The target is a DUF423 domain-containing protein from Trypanosomatidae.

Target sequence: MVSIPLLYSGVLGFTGVVAGAVGSHALKAKTAEERNAFIIGSQYQLMHSIAALGAIGLSQAVRSWNPVAAKRLQIAASMFLLGTTLFSGTVYARVFGAPKSMGQLAPAGGYILMGGWACLIAAAVAL

Starting minibinder sequence: GKLATKALTKFLRVVQKILDDVDDDDDDDPEKKEIAKAIVKAFAKIVGIQIVLLVNLVEDDDDDQ

Predicted structure:
Amino acid sequence: MVSIPLLYSGVLGFTGVVAGAVGSHALKAKTAEERNAFIIGSQYQLMHSIAALGAIGLSQAVRSWNPVAAKRLQIAASMFLLGTTLFSGTVYARVFGAPKSMGQLAPAGGYILMGGWACLIAAAVAL
Amino acid sequence: GKLATKALTKFLRVVQKILDDVDDDDDDDPEKKEIAKAIVKAFAKIVGIQIVLLVNLVEDDDDDQ
Repeated sequence: MVSIPLLYSGVLGFTGVVAGAVGSHALKAKTAEERNAFIIGSQYQLMHSIAALGAIGLSQAVRSWNPVAAKRLQIAASMFLLGTTLFSGTVYARVFGAPKSMGQLAPAGGYILMGGWACLIAAAVAL
Repeated sequence: GKLATKALTKFLRVVQKILDDVDDDDDDDPEKKEIAKAIVKAFAKIVGIQIVLLVNLVEDDDDDQ
């Protein structure tokens, strides 16, 4: 069986490493501010793909004896994956010239990432 | 469910504004505009799937009441 959350966490981790390499070497035509934003986007992508992986793994480890904590960890992982897609995807898009109207999606992604961490805390309380 | 439809509708309104802004750009190269719109649509599809997956997890939690 293919685990969709685990698969996407892996895709985000892999492409986060690629984006970090691109940001280090390939953005010469961009301003220093744009290169820095791109690097931050790649770092957040890698960090939160790992957070999603951790939440998925811990959810599996506890689900047989603490289904409340396991569900909260599933929600945390989903929030990390969605929030990362919104935040880093928007950061990359804006660096390559996406319209200003897209800019509101980065703060929305950031709030969803924070919600993921809040769900992780709630899962810890349920343990 | 109802919550997933609501969240998706709000997101798609933002996507439509972004697409309109691509069309309103003073770029006179229609091929660049079409490529940009295709990228926005692909991004929106990925985000939309993730929104539905998250909301379904939350709604399933409510069923435990």

Every structure and effect here is computed rather than measured, with each effect drawn from a comparison of predicted interfaces.

## Design 1: positions 35 and 53

Arginine in place of Ile35, with phenylalanine in place of Leu53, is favored by the calculation. Both sit on the binder's second helix. Ile35 has no steady partner, whereas arginine hydrogen-bonds to the backbone of target Phe96. Leu53 only grazes target Ser78, while the larger ring rests against Ser78 and Pro5. Either change could explain the gain. This design becomes the template, the best so far, on which further substitutions are made.

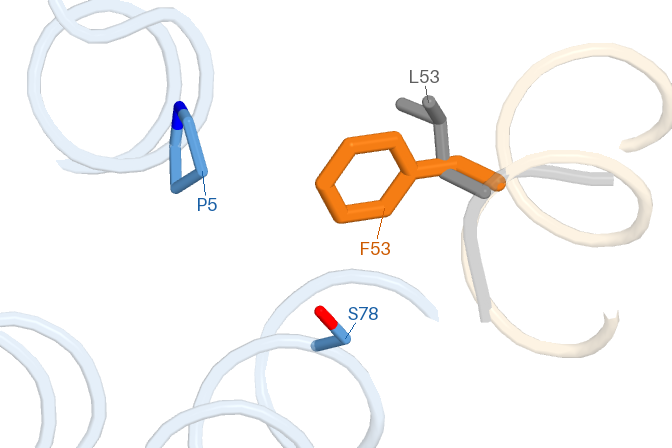
Phenylalanine (orange) in place of Leu53 (gray), with target Pro5 and Ser78 (blue). Each close-up shows one of several predicted models, with close polar atoms joined by dashes; the description keeps to bonds found in a majority of the models.

## Design 2: positions 47 and 61

With leucine in place of Val47 and tryptophan in place of Asp61, predicted affinity is far lower. In the template, these second-helix residues meet target Leu86 and Lys71, respectively. The variant cannot be placed reliably on the target, so crowding by the larger side chains is only a guess. The template stays.

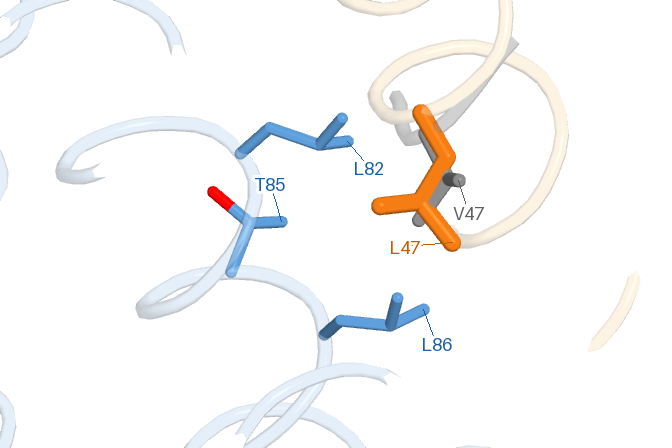
Leucine in place of Val47, with target Leu82, Thr85 and Leu86.

## Design 3: positions 45 and 58

Proline in place of Lys45, with leucine in place of Val58, is predicted to stabilize the complex. Position 45 has no steady target contact before or after, and proline usually strains a helix. Leucine keeps valine's partner, target Ile75. Nearby, target Ser78 trades binder Phe53 for Leu54, and binder Gln50 loses its hydrogen bonds. The contacts do not clearly explain the gain. Both substitutions enter the template.

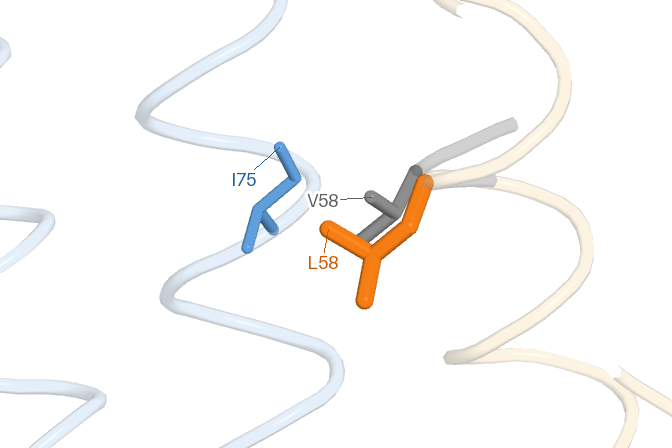
Leucine in place of Val58, with target Ile75.

## Design 4: positions 36 and 61

Tyrosine in place of both Ala36 and Asp61 is disfavored by the calculation. Tyr36 extends alanine's contact with target Pro99 to Gly97 and Ala98, hydrogen-bonding to the Gly97 backbone. Tyr61 keeps target Lys71, adds Ile75 and hydrogen-bonds to Arg72. However, binder Ile39 loses target Ala93, Phe96 and Gly97, so the new contacts may cost more valuable packing. Neither tyrosine is kept.

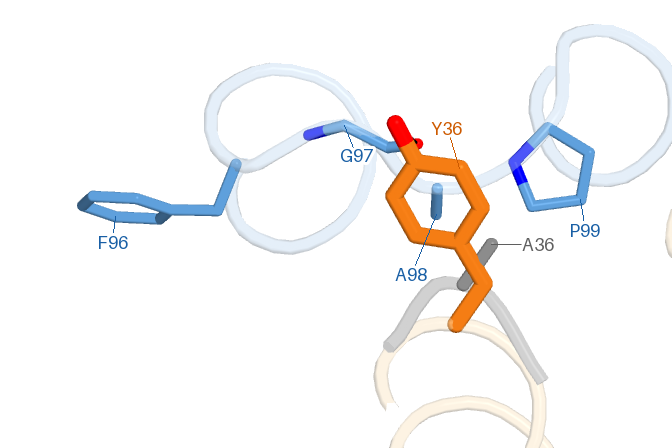
Tyrosine in place of Ala36, with target Phe96, Gly97, Ala98 and Pro99.

## Design 5: positions 11 and 53

Methionine in place of Phe11, with alanine in place of Phe53, is predicted to destabilize the complex greatly. No dependable binding arrangement emerges. Alanine removes the ring that covers target Pro5. Phe11, on the first helix, has no steady target contact but might support the binder's own fold. The template keeps both phenylalanines.

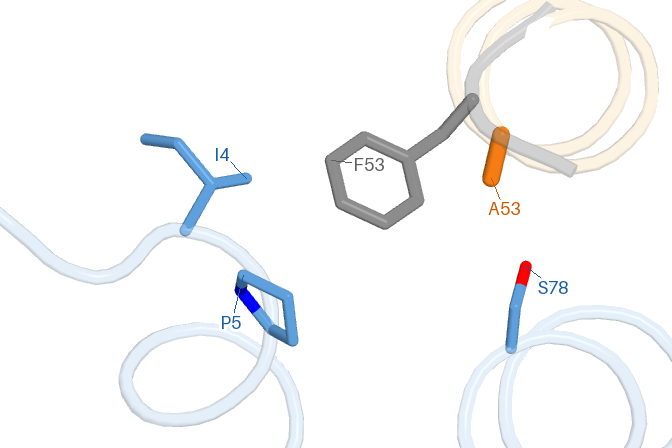
Alanine in place of Phe53, laid onto the earlier design's pose, with target Ile4, Pro5 and Ser78.

## Design 6: positions 50 and 53

Asparagine in place of Gln50 and tryptophan in place of Phe53 leave predicted affinity about the same. The shorter amide still lies against target Tyr8 and Leu82. Tryptophan gives up target Pro5 and only brushes Ser78, which suggests that the Pro5 contact is dispensable. The template is unchanged.

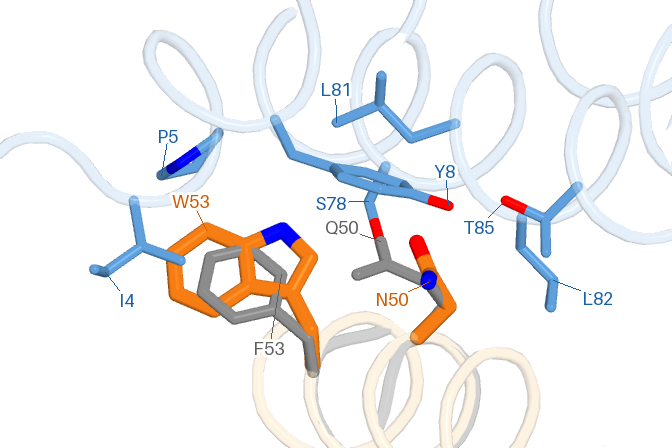
Asparagine in place of Gln50 and tryptophan in place of Phe53, with target Pro5, Tyr8, Ser78 and Leu82.

## Design 7: positions 11 and 54

Glutamine in place of Phe11, with valine in place of Leu54, is strongly disfavored by the calculation. Leu54 sits against target Ser78 and Met79, which the shorter valine may not reach, although the variant's placement is too uncertain to tell. Phe11 is also replaced in design 5, so its loss could contribute to both results. Both substitutions are dropped.

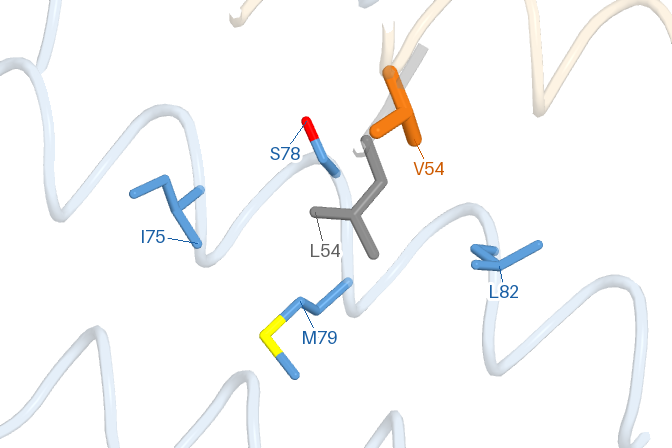
Valine in place of Leu54, with target Ile75, Ser78, Met79 and Leu82.

## Design 8: positions 50 and 53

With alanine in place of Gln50 and leucine in place of Phe53, the calculation shows no clear preference. Even alanine meets target Tyr8 and Leu82, leucine keeps target Pro5, and binder Ile49 joins in against Tyr8. Neither the amide nor the ring appears essential, though the template retains both.

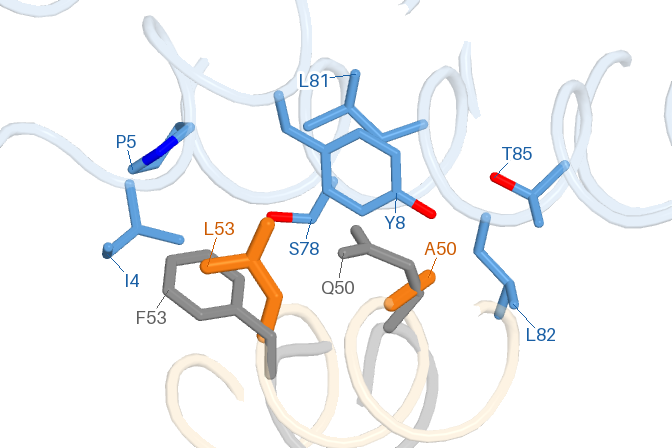
Alanine in place of Gln50 and leucine in place of Phe53, with target Pro5, Tyr8 and Leu82.

## Design 9: positions 40 and 43

Methionine in place of Val40 and valine in place of Phe43 give a much lower predicted affinity. In the template, Val40 touches target Pro99, while Phe43 spans target Thr85, Gly89, Met102 and Leu105. Glycine leaves room that a ring can fill and valine probably cannot. The variant has no trustworthy modelled position, however, and methionine may share the blame. The template stands.

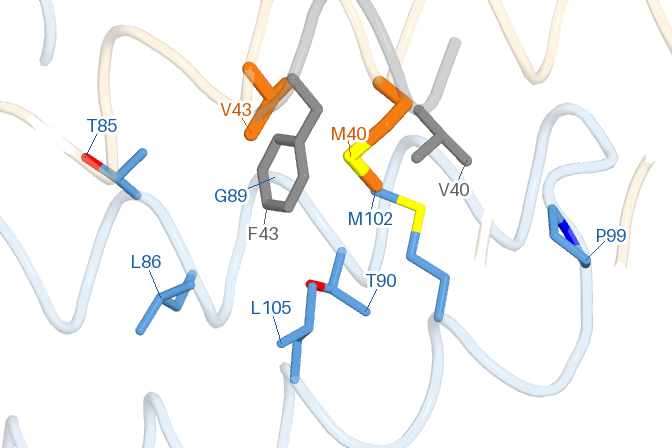
Valine in place of Phe43 and methionine in place of Val40, with target Thr85, Gly89, Pro99, Met102 and Leu105.

## Design 10: positions 53 and 58

Aspartate in place of Phe53, with histidine in place of Leu58, is predicted to destabilize the complex severely. Aspartate loses target Pro5, and histidine scarcely reaches leucine's partner, target Ile75. Binder Arg35 also loses its hydrogen bond, although binder Gln50 gains one to target Thr85. Polar side chains probably suit these nonpolar partners poorly, and neither is carried forward.

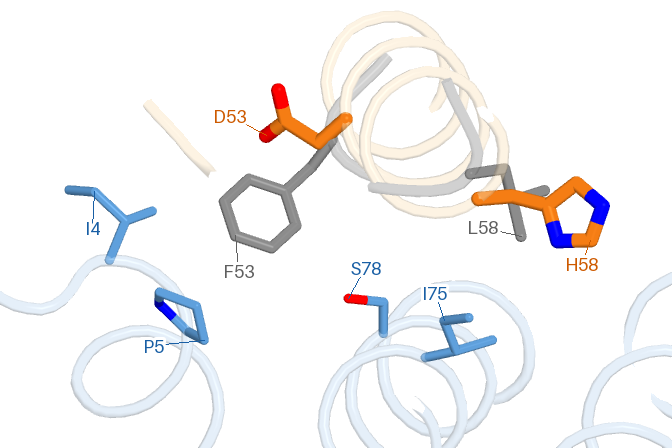
Aspartate in place of Phe53 and histidine in place of Leu58, with target Pro5, Ile75 and Ser78.

## Design 11: positions 46 and 51

Tyrosine in place of Ile46 and phenylalanine in place of Ile51 are heavily disfavored by the calculation. Tyr46 turns faint contact with target Tyr8 and Thr85 into full packing and hydrogen-bonds to Tyr8, while Phe51 keeps target Leu82. Binder Gln50 gains hydrogen bonds too. Yet binder Ile18, Ile39 and Phe43 lose target Ser101, Phe96 and Leu105, respectively. Bulk in the middle of the helix may pry the neighboring surface away. The template keeps its isoleucines.

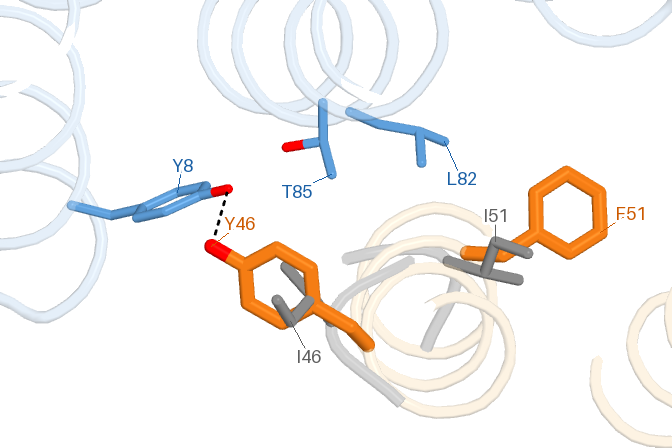
Tyrosine in place of Ile46 and phenylalanine in place of Ile51, with target Tyr8, Leu82 and Thr85.

## Design 12: positions 18 and 21

With tyrosine in place of Ile18 and glycine in place of Asp21, both on the first helix, predicted affinity is lower. Tyrosine keeps target Ser101 and Met102 but exchanges Pro99 for Leu105. Glycine loses aspartate's light touch on target Ser101. Poorer coverage of Pro99, or a helix loosened by glycine, could be responsible. The pair is set aside.

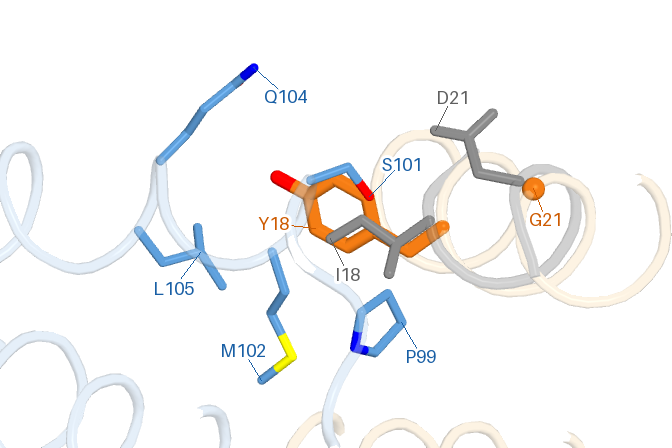
Tyrosine in place of Ile18 and glycine in place of Asp21, with target Pro99, Ser101, Met102 and Leu105.

## Design 13: positions 39 and 50

Threonine in place of Ile39, with methionine in place of Gln50, lowers predicted affinity sharply. Methionine adds target Leu81 and Thr85 to glutamine's partners. Ile39, however, covers target Ala93, Phe96, Gly97 and Ala98, whereas the smaller, polar threonine merely skims the alanines, and binder Arg35 loses its hydrogen bond. Weaker packing where this target helix runs into a loop is the likelier cause. The template is retained.

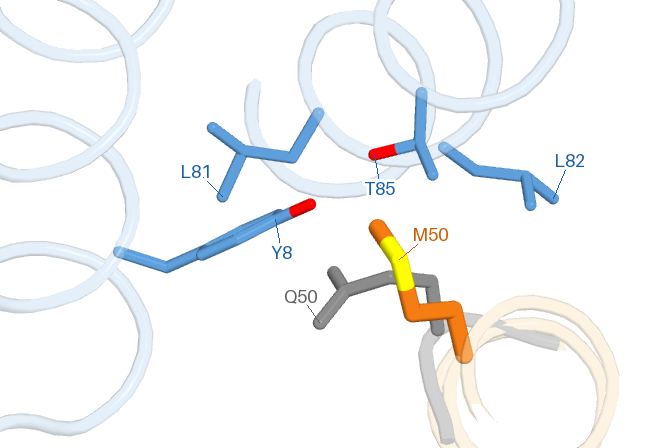
Methionine in place of Gln50, with target Tyr8, Leu81, Leu82 and Thr85.

## Design 14: positions 50 and 58

Threonine in place of Gln50 and isoleucine in place of Leu58 are predicted to destabilize the complex. Threonine keeps target Leu82 but loses Tyr8. Isoleucine keeps target Ile75, adds Ser78 and makes a backbone hydrogen bond to Lys71. Meanwhile, binder Ile18, Phe43 and Leu54 lose target Ser101, Thr85 and Met79, respectively. Both new side chains branch close to the backbone, which may shift how the helix sits. Neither is adopted.

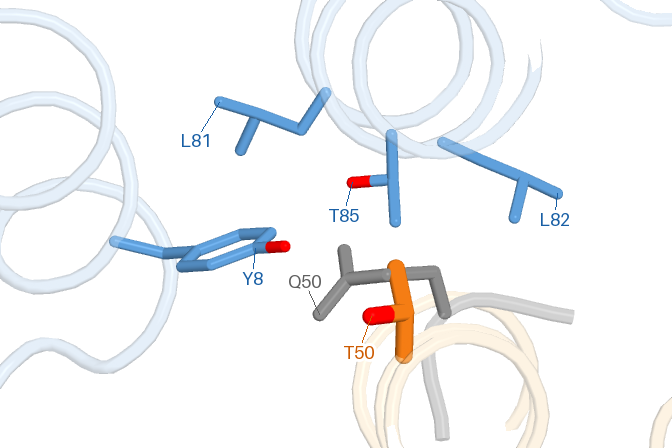
Threonine in place of Gln50, with target Tyr8, Leu81, Leu82 and Thr85.

## Design 15: positions 43 and 47

Tyrosine in place of Phe43, with alanine in place of Val47, is roughly neutral in the calculation. Tyrosine keeps the ring against target Gly89, Met102 and Leu105, trades Thr85 for Leu86 and hydrogen-bonds to Thr90. Alanine retains only a trace of valine's contact with target Leu86. A gain and a loss may cancel, or both may be small. The template stays.

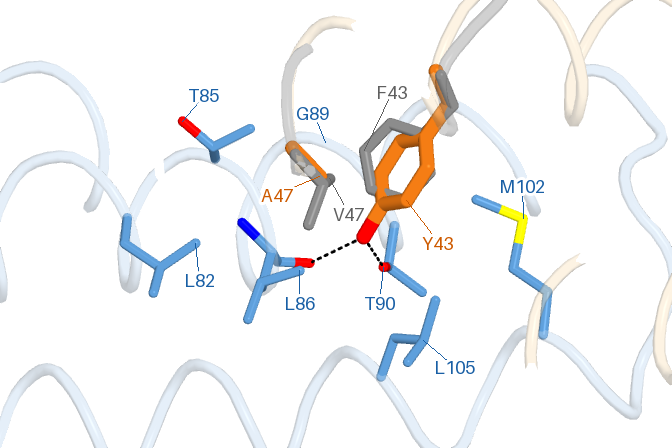
Tyrosine in place of Phe43 and alanine in place of Val47, with target Leu86, Gly89, Thr90 and Met102.

## Design 16: positions 40 and 58

With isoleucine in place of Val40 and tyrosine in place of Leu58, predicted affinity is far lower. Although larger, the new residues make only glancing contact with their predecessors' partners, target Pro99 and Ile75. Binder Ile39 also loses target Gly97 and Ala98. Together with design 9, this suggests limited room at position 40, though neither design isolates it. Both substitutions are discarded.

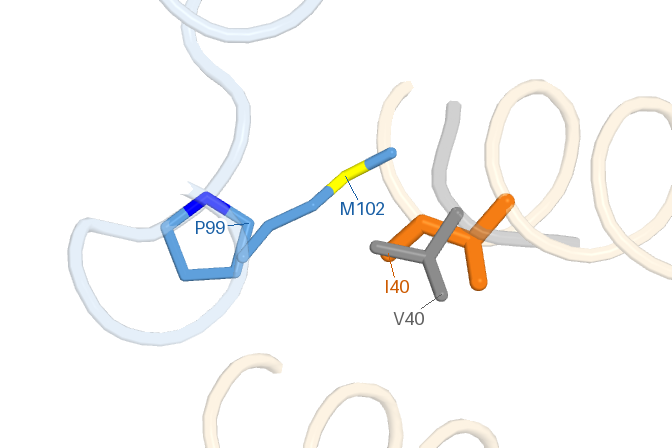
Isoleucine in place of Val40, with target Pro99 and Met102.

## Design 17: positions 43 and 61

Tyrosine in place of Phe43 and glutamate in place of Asp61 leave the predicted stability of the complex essentially unchanged. Tyrosine loses target Leu105 but hydrogen-bonds to Thr90 and the backbone of Thr85 and Leu86. Glutamate touches target Lys71 more lightly than aspartate does. As in design 15, the added hydroxyl seems tolerated without clear benefit, and the template is kept.

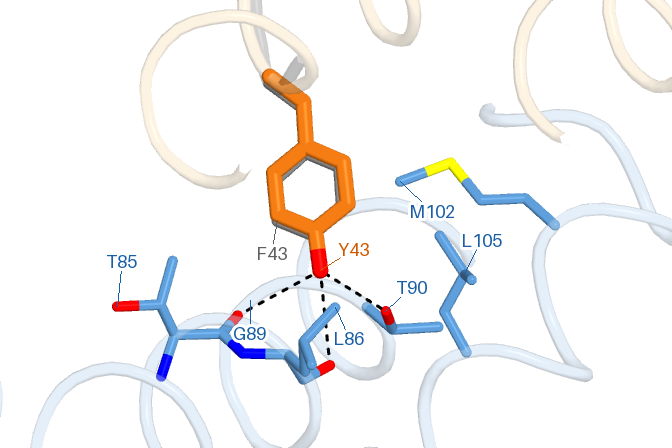
Tyrosine in place of Phe43, with target Thr85, Leu86, Gly89 and Thr90.

## Design 18: positions 34 and 55

Alanine in place of Glu34 and glycine in place of Val55 give a higher predicted affinity. Neither second-helix position has steady target contact before or after, and binder Ile39 loses target Phe96, so the contacts do not explain the result. An effect on the binder's own shape is possible. Both substitutions join the template.

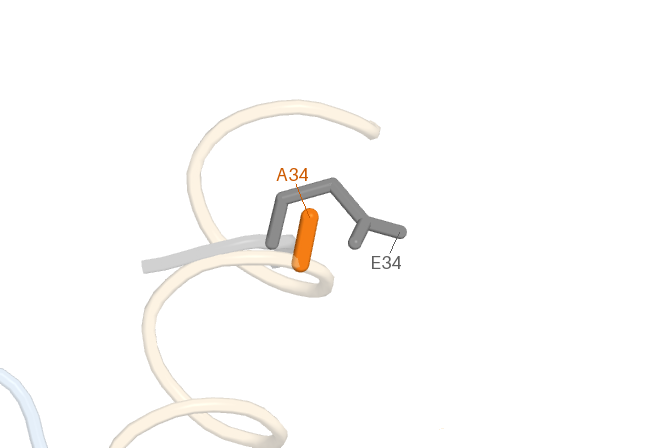
Alanine in place of Glu34, with no target residue close enough to be drawn.

## Design 19: positions 17 and 57

Glycine in place of Lys17, with glutamine in place of Leu57, makes little difference to predicted affinity. Position 17, on the first helix, has no steady target partner either way. Leu57 lies against target Gln74 and Ile75, whereas glutamine hydrogen-bonds to target Ser78 and, through its backbone, Lys71. Polar contact may offset the lost packing. The template is unchanged.

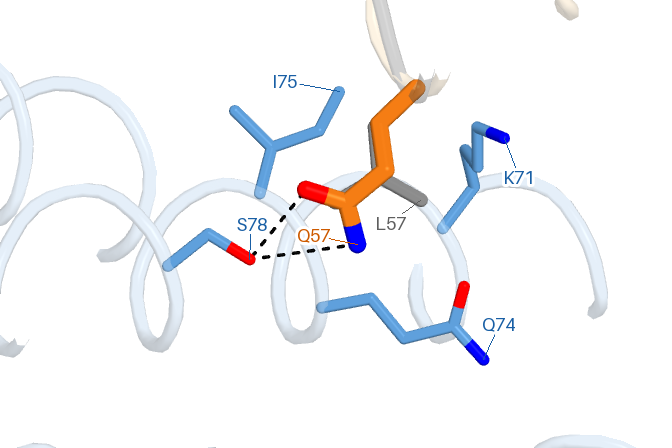
Glutamine in place of Leu57, with target Lys71, Gln74, Ile75 and Ser78.

## The final design

The best overall is design 18, whose predicted affinity is far higher than that of the starting binder and whose interface is modelled with confidence. It carries the new residues Ala34, Arg35, Pro45, Phe53, Gly55 and Leu58.

Final sequence: GKLATKALTKFLRVVQKILDDVDDDDDDDPEKKARAKAIVKAFAPIVGIQIVFLGNLLEDDDDDQ

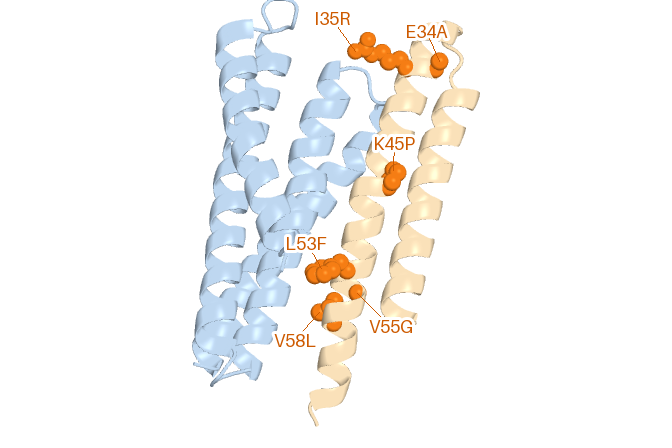
The final complex, with the target in pale blue, the binder in pale orange and the side chains that differ from the start as orange spheres.

## What this target wants

The predictions favor a largely nonpolar face on the binder's second helix, with side chains of closely fitted size. Because substitutions come in pairs, preferences at single positions remain inferences.

Around the target loop from Gly97 to Pro99, the calculation favors compact nonpolar residues: binder Ala36, Ile39 and Val40, joined by Ile18 and Val22 from the first helix. Binder Arg35 supplies a long hydrogen-bond donor for the backbone of target Phe96. In the middle, an aromatic ring at binder position 43, phenylalanine or tyrosine, covers target Gly89 and Met102, while binder Val47 and Ile51 meet target Leu86 and Leu82. Farther along, leucines at 54 and 58 suit target Met79 and Ile75, and binder Asp60 forms a salt bridge with target Lys71.

Some binder positions appear more forgiving: 50 accepts glutamine, asparagine or alanine, 53 accepts phenylalanine, leucine or tryptophan, and 57 accepts leucine or glutamine.

The predictions disfavor designs that shrink binder Ile39, Phe43 or Leu54, put alanine or aspartate at 53, or replace Phe11 or Leu58. They also disfavor those with extra bulk at 18, 36, 40, 46, 47 or 51, or an aromatic ring at 61, even where the larger side chain makes new contacts of its own.